Student: The target is a secondary thiamine-phosphate synthase enzyme from Coriobacteriales, possibly just one domain of it: MTVYKGLVRVETLAGKPTYVDVTNEVADIVSWSGIREGVVHCISCHTTCAVYSQEFDHDMTPAGDTFMQADLSDGLDRVFPEQRDWKTYRYPGLRHFEEVEGWPDAEAYLPGGDRTLLWNGDAHLRSVLVGGSQTFEVAGGRLEMNGLASIFFVDFDRTRERTRKLRVVVMGE

The starting design is an 83-residue minibinder: MTEEEKFKEFEKEFKELEKNLDLKGKKQRKYAFRNFYKNLQKSYAILKAKEPELTGEELVKKIFKENKEGVLYFKALLKEKNQ

Where do they meet?

Tutor: The binder lays its second helix across target strands and loops. Its Lys27 and Lys38 form salt bridges with target Glu161 and Glu25, while its Tyr31 and Asn35 hydrogen-bond to the target's backbone. Further along, binder Asn39, Lys42 and Ile46 gather around target Phe56. Every structure and outcome here is computed, with nothing measured at the bench.

Student: Each trial mutates the parent, the best design so far. True or false: Tyr31→Asp is predicted to outperform it.

Tutor: False, it is predicted to underperform. Tyr31 rests against target Leu13 and Thr18 and hydrogen-bonds to Asp65 and the Tyr19 backbone. With aspartate, no reliable binding pose emerges. Presumably the short side chain can replace neither the ring's packing nor the hydroxyl's reach.

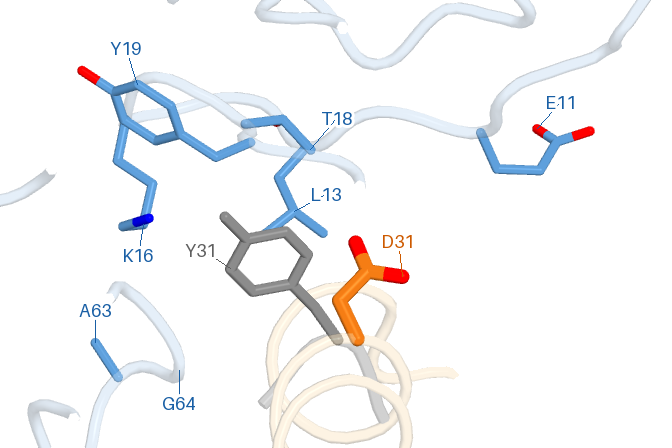
Tyr31→Asp near target Leu13, Thr18 and Tyr19, with the old side chain gray, the new one orange and target residues blue. Each close-up shows one of several predicted models, with close polar atoms joined by dashes; only those that persist from model to model count as bonds in the text.

Student: What is the predicted verdict on Lys27→Val with Tyr31→Phe?

Tutor: Detrimental, and the model cannot place the binder with confidence. Valine lacks the charge that pairs Lys27 with target Glu161, and phenylalanine keeps the ring but drops the hydroxyl. Either loss could be responsible.

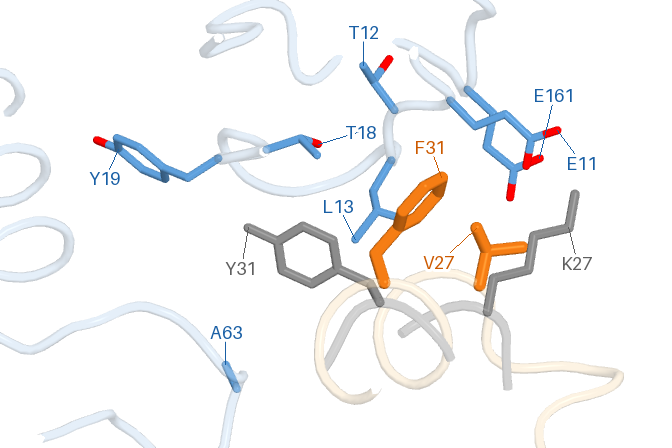
Lys27→Val and Tyr31→Phe with target Leu13, Thr18 and Glu161.

Student: Does Tyr31→His with Asn35→Phe make a weaker binder?

Tutor: Yes, weaker by prediction, with no dependable pose. Asn35 hydrogen-bonds to the backbone of target Tyr19 and Gly64, which a phenylalanine side chain cannot do. Histidine also has a shorter reach than tyrosine, so both mutations are suspects.

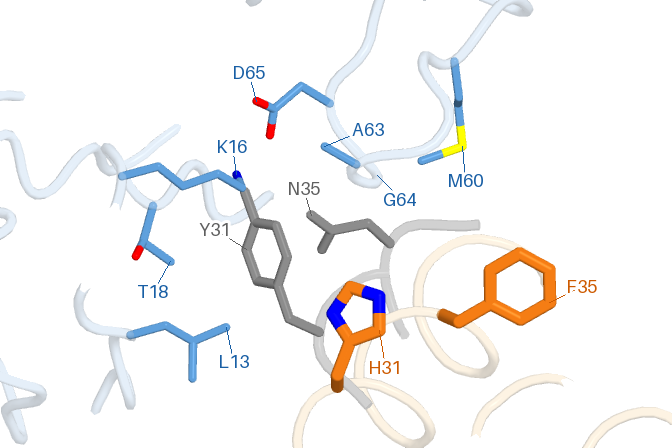
Tyr31→His and Asn35→Phe with target Thr18, Gly64 and Asp65.

Student: Is Tyr31→Val alone an upgrade or a downgrade?

Tutor: A predicted downgrade, again without a settled pose. Valine is hydrophobic, but probably too short to cover target Leu13 and Thr18, and its side chain cannot hydrogen-bond to Asp65.

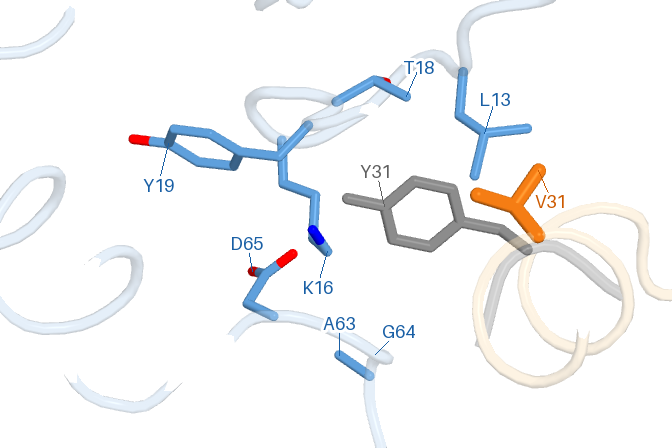
Tyr31→Val with target Leu13, Thr18 and Asp65.

Student: True or false: Phe7→Tyr with Glu16→Lys would beat the parent.

Tutor: False, the two are expected to roughly tie. Both positions lie in the binder's first helix and make no lasting target contact before or after, which likely explains why even a charge reversal goes unnoticed.

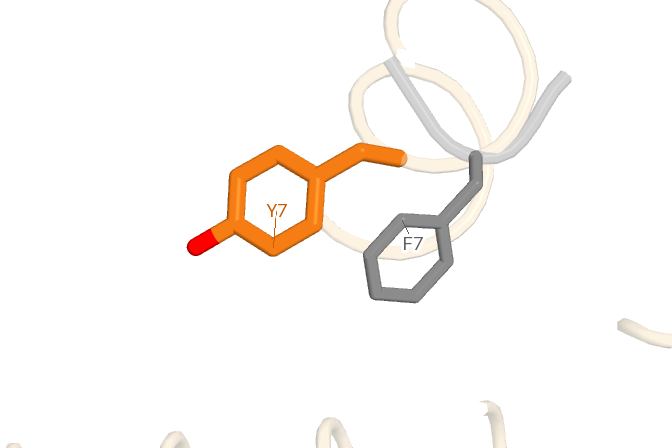
Phe7→Tyr, with no target residue near enough to draw.

Student: And the verdict on Ala32→Glu with Lys38→Met?

Tutor: Detrimental in the model, which leaves the pose uncertain. Ala32 sits against target Ala63, where glutamate may be too bulky. Lys38 bonds to the target's Asp21 backbone and pairs with Glu25, and methionine lacks the charged amine for that. The two effects can't be separated.

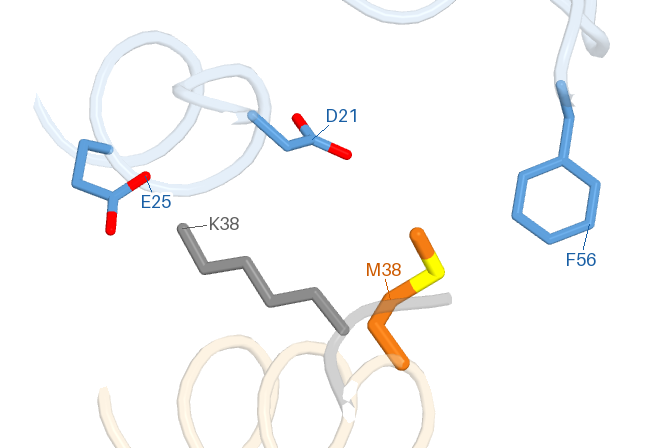
Lys38→Met with target Asp21, Glu25 and Phe56.

Student: Would Ser43→Asn weaken binding?

Tutor: Not weaker, just about equivalent in the prediction. Ser43, in the second helix, only grazes target Phe56. The larger asparagine packs against that ring, but the added contact brings no clear benefit.

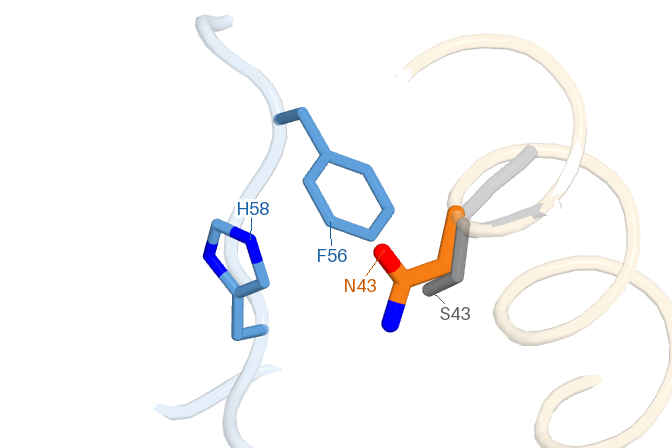
Ser43→Asn with target Phe56 and His58.

Student: Upgrade or downgrade for Tyr31→Phe with Ala32→Thr?

Tutor: A computed downgrade, with no trustworthy pose. The hydroxyl at 31 is gone, and branched threonine may crowd target Ala63. Both variants carrying Phe31 fare worse, which suggests the hydroxyl matters, though each has another mutation too.

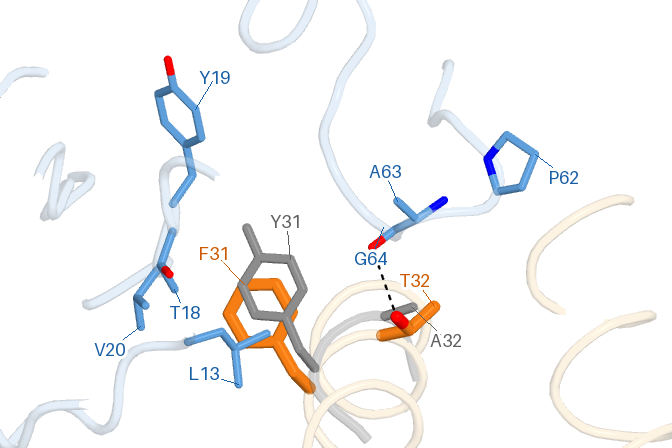
Tyr31→Phe and Ala32→Thr with target Thr18, Tyr19 and Ala63.

Student: True or false: Gln28→Glu with Asn67→Tyr would outperform the parent.

Tutor: True, it is predicted to, and this variant becomes the parent. In the second helix, Gln28 brushes target Leu13 and Ala14, while glutamate brushes only Leu13. In the third, Asn67 skims target His58, and tyrosine skims Phe56 as well. Binder Ser43 also settles against Phe56. These light contacts don't really explain the gain, and neither mutation can claim it alone.

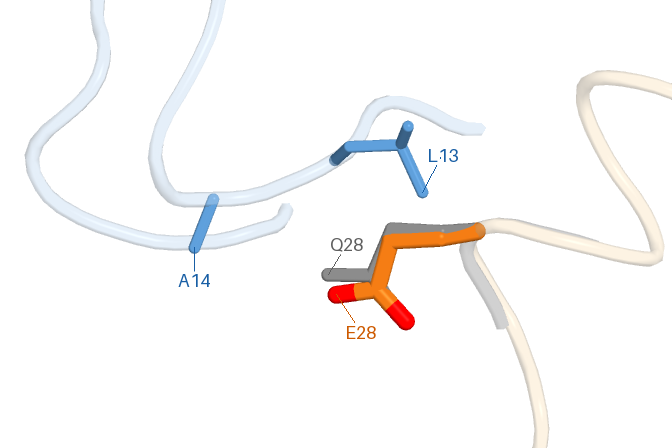
Gln28→Glu with target Leu13 and Ala14.

Student: What verdict do Lys27→Arg and Ala32→Tyr get together?

Tutor: Detrimental, by prediction, despite added contacts. Arginine keeps the salt bridge to target Glu161 and also touches Glu11, which now pairs with binder Lys30. Tyr32 lies on target Pro62 and Gly64 instead of Ala63. Binder Tyr31 gains packing on Gly64 and Lys42 bonds to the target's Gly147 backbone, but Asn35 loses its packing on Gly64. The big ring may disturb the fit along that loop, though the cause is unclear.

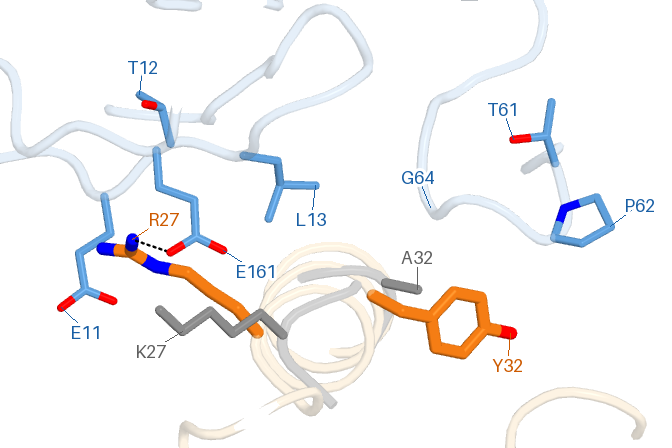
Lys27→Arg and Ala32→Tyr with target Glu11, Pro62, Gly64 and Glu161.

Student: Is the binder weaker with Arg34→Val and Tyr67→Phe?

Tutor: No, its modelled binding is about equivalent, so the parent stays. Neither residue at 34, in the second helix, holds a steady target contact, and Phe67 just grazes target His58. Binder Lys42 trades its bond to the target's Ala149 backbone for a salt bridge with Asp21, and binder Glu66 bonds to His58. The hydroxyl at 67 looks dispensable.

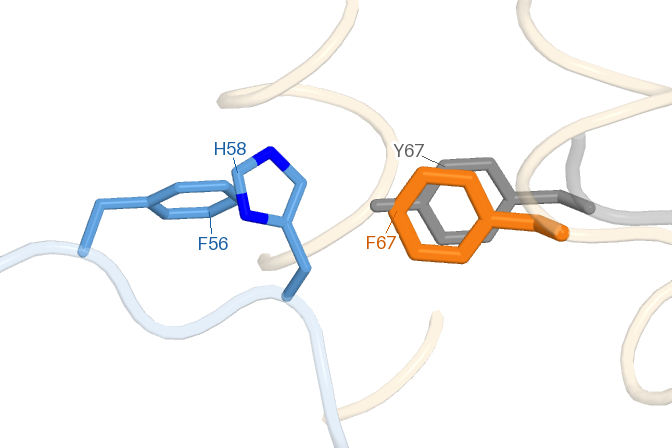
Tyr67→Phe with target Phe56 and His58.

Student: Is Asn39→Asp an upgrade or a downgrade?

Tutor: A large predicted downgrade, and the pose becomes unreliable. In this parent, Asn39 packs against target Phe56 and Met60 and hydrogen-bonds to the Asp57 backbone. Aspartate is nearly the same shape, so chemistry is the likely cause: it cannot donate a hydrogen bond, and it puts a negative charge against hydrophobic side chains in an acidic loop.

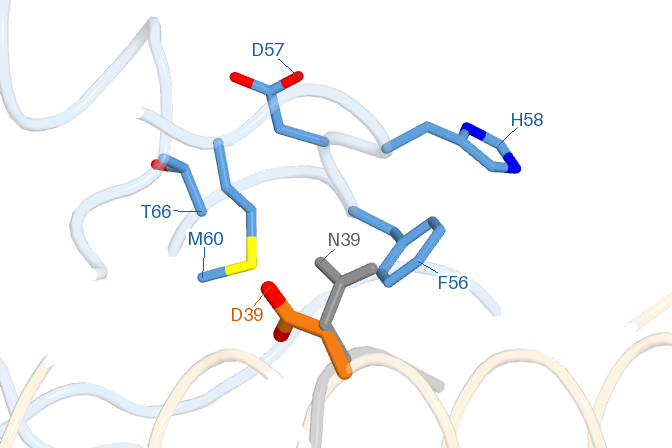
Asn39→Asp with target Phe56, Asp57 and Met60.

Student: True or false: Glu28→Asp with Asn35→Tyr would do better than the parent.

Tutor: False, it is predicted to do far worse, with no convincing pose. Glu28 hardly reaches target Leu13, whereas Asn35 bonds to the backbone of Tyr19 and Gly64. I suspect a ring cannot fit where that small amide does, as with Phe35, but neither is tried alone.

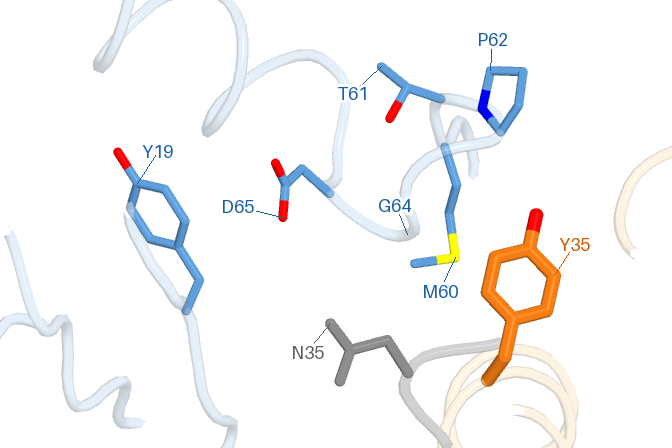
Asn35→Tyr with target Tyr19, Met60 and Gly64.

Student: Verdict on Tyr31→Thr?

Tutor: Strongly detrimental in the prediction, and the binder finds no clear placement. Threonine has a hydroxyl, but holds it close to the helix, probably too far from target Tyr19 and Asp65. It also lacks a ring to lay on Leu13 and Thr18.

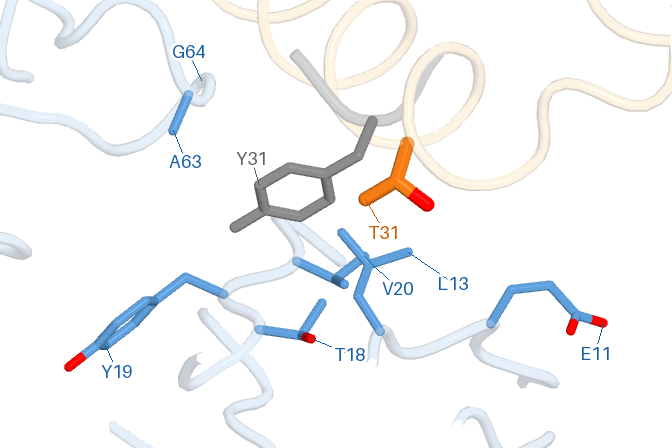
Tyr31→Thr with target Leu13, Thr18 and Tyr19.

Student: Does Tyr31→Asp weaken the current parent?

Tutor: Yes, it is expected to bind far more weakly, again with no firm pose. Glu28 and Tyr67 apparently cannot make up for losing the tyrosine's packing and hydrogen bonds.

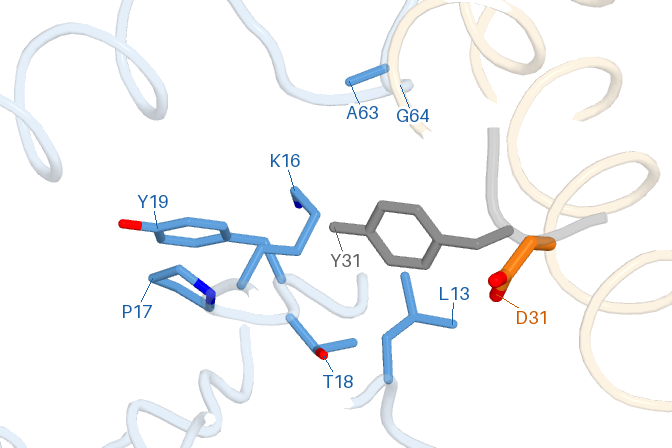
Tyr31→Asp with target Leu13, Lys16, Thr18 and Tyr19.

Student: Is Asn20→Tyr an upgrade or a downgrade?

Tutor: A large predicted upgrade, and it becomes the parent. Asn20, at the end of the first helix, has no steady target contact, and tyrosine only brushes target Pro62. But the binder's neighboring loop now engages: Leu21 and Asp22 pack on Pro62, and Asp22 makes a backbone-to-backbone hydrogen bond with it. Meanwhile binder Ala32, Asn35 and Ser43 lose their packing on target Ala63, Gly64 and Phe56, respectively. The benefit seems indirect, perhaps from repositioning that loop.

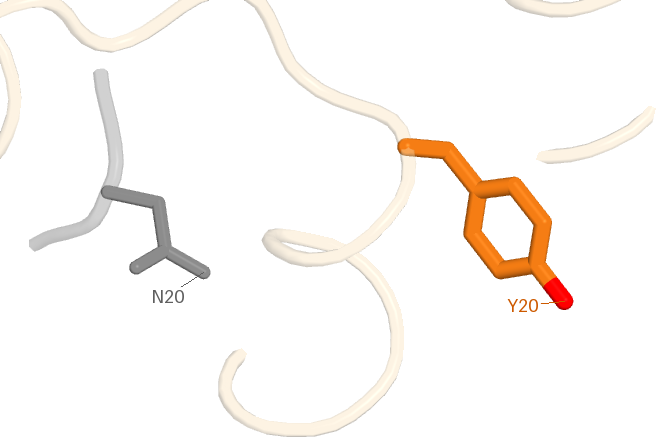
Asn20→Tyr, with no target residue near enough to draw.

Student: True or false: Ser43→Asn with Phe74→Tyr would outperform this parent.

Tutor: False, they are predicted to finish about level. Asn43 again packs on target Phe56, while binder Ile46 loses touch with His58. Phe74, in the third helix, lies against target Thr61, Pro62, Phe67 and Ala70, and tyrosine keeps all but Ala70. The patch seems to accept either ring.

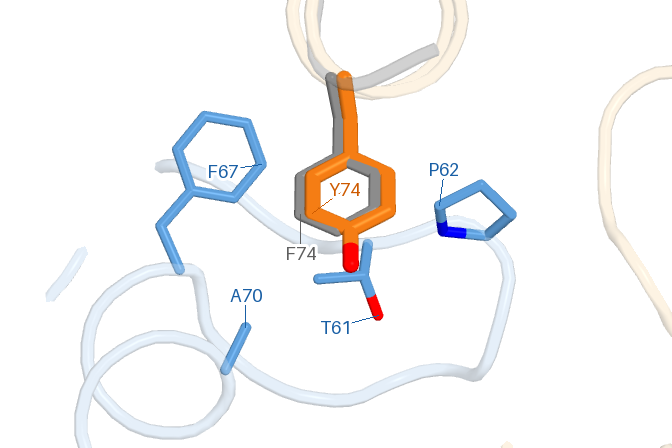
Phe74→Tyr with target Thr61, Pro62, Phe67 and Ala70.

Student: Which design comes out best overall?

Tutor: The one carrying Asn20→Tyr, Gln28→Glu and Asn67→Tyr. It is predicted to bind far better than the start, with a confidently modelled interface. Its sequence is: MTEEEKFKEFEKEFKELEKYLDLKGKKERKYAFRNFYKNLQKSYAILKAKEPELTGEELVKKIFKEYKEGVLYFKALLKEKNQ

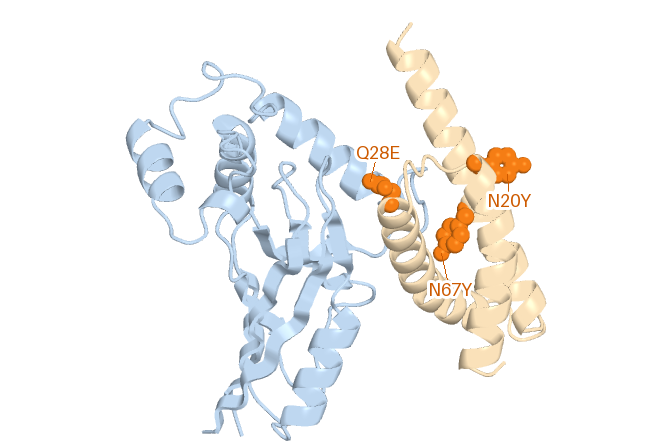
The final complex, with the target pale blue, the binder pale orange and the side chains that differ from the start as orange spheres.

Student: So what does this target want from a binder?

Tutor: The predictions favor tyrosine at binder position 31, with its ring on target Leu13 and Thr18 and hydrogen bonds to Lys16, Asp65 and the Tyr19 backbone. They also favor neutral asparagine at 39, against target Phe56 and Met60. Single mutations support both. Paired mutations suggest, less firmly, keeping asparagine at 35 for the target's backbone, a small residue at 32, and positive charges at 27 and 38 for target Glu161 and Glu25.

Around that core, the best model covers target Pro62 with binder Leu21, Asp22, Val71, Phe74 and Lys75, and tyrosine at 20 appears to help bring the loop in. Binder Lys42 and Ile46 lie against target Phe56, while Tyr73 and Phe74 offer aromatic rings to target Phe67.

The predictions argue against short side chains at 31, a negative charge at 39, and probably bulk at 32 or 35. Extra contacts alone, as with Asn43, don't ensure better predicted binding.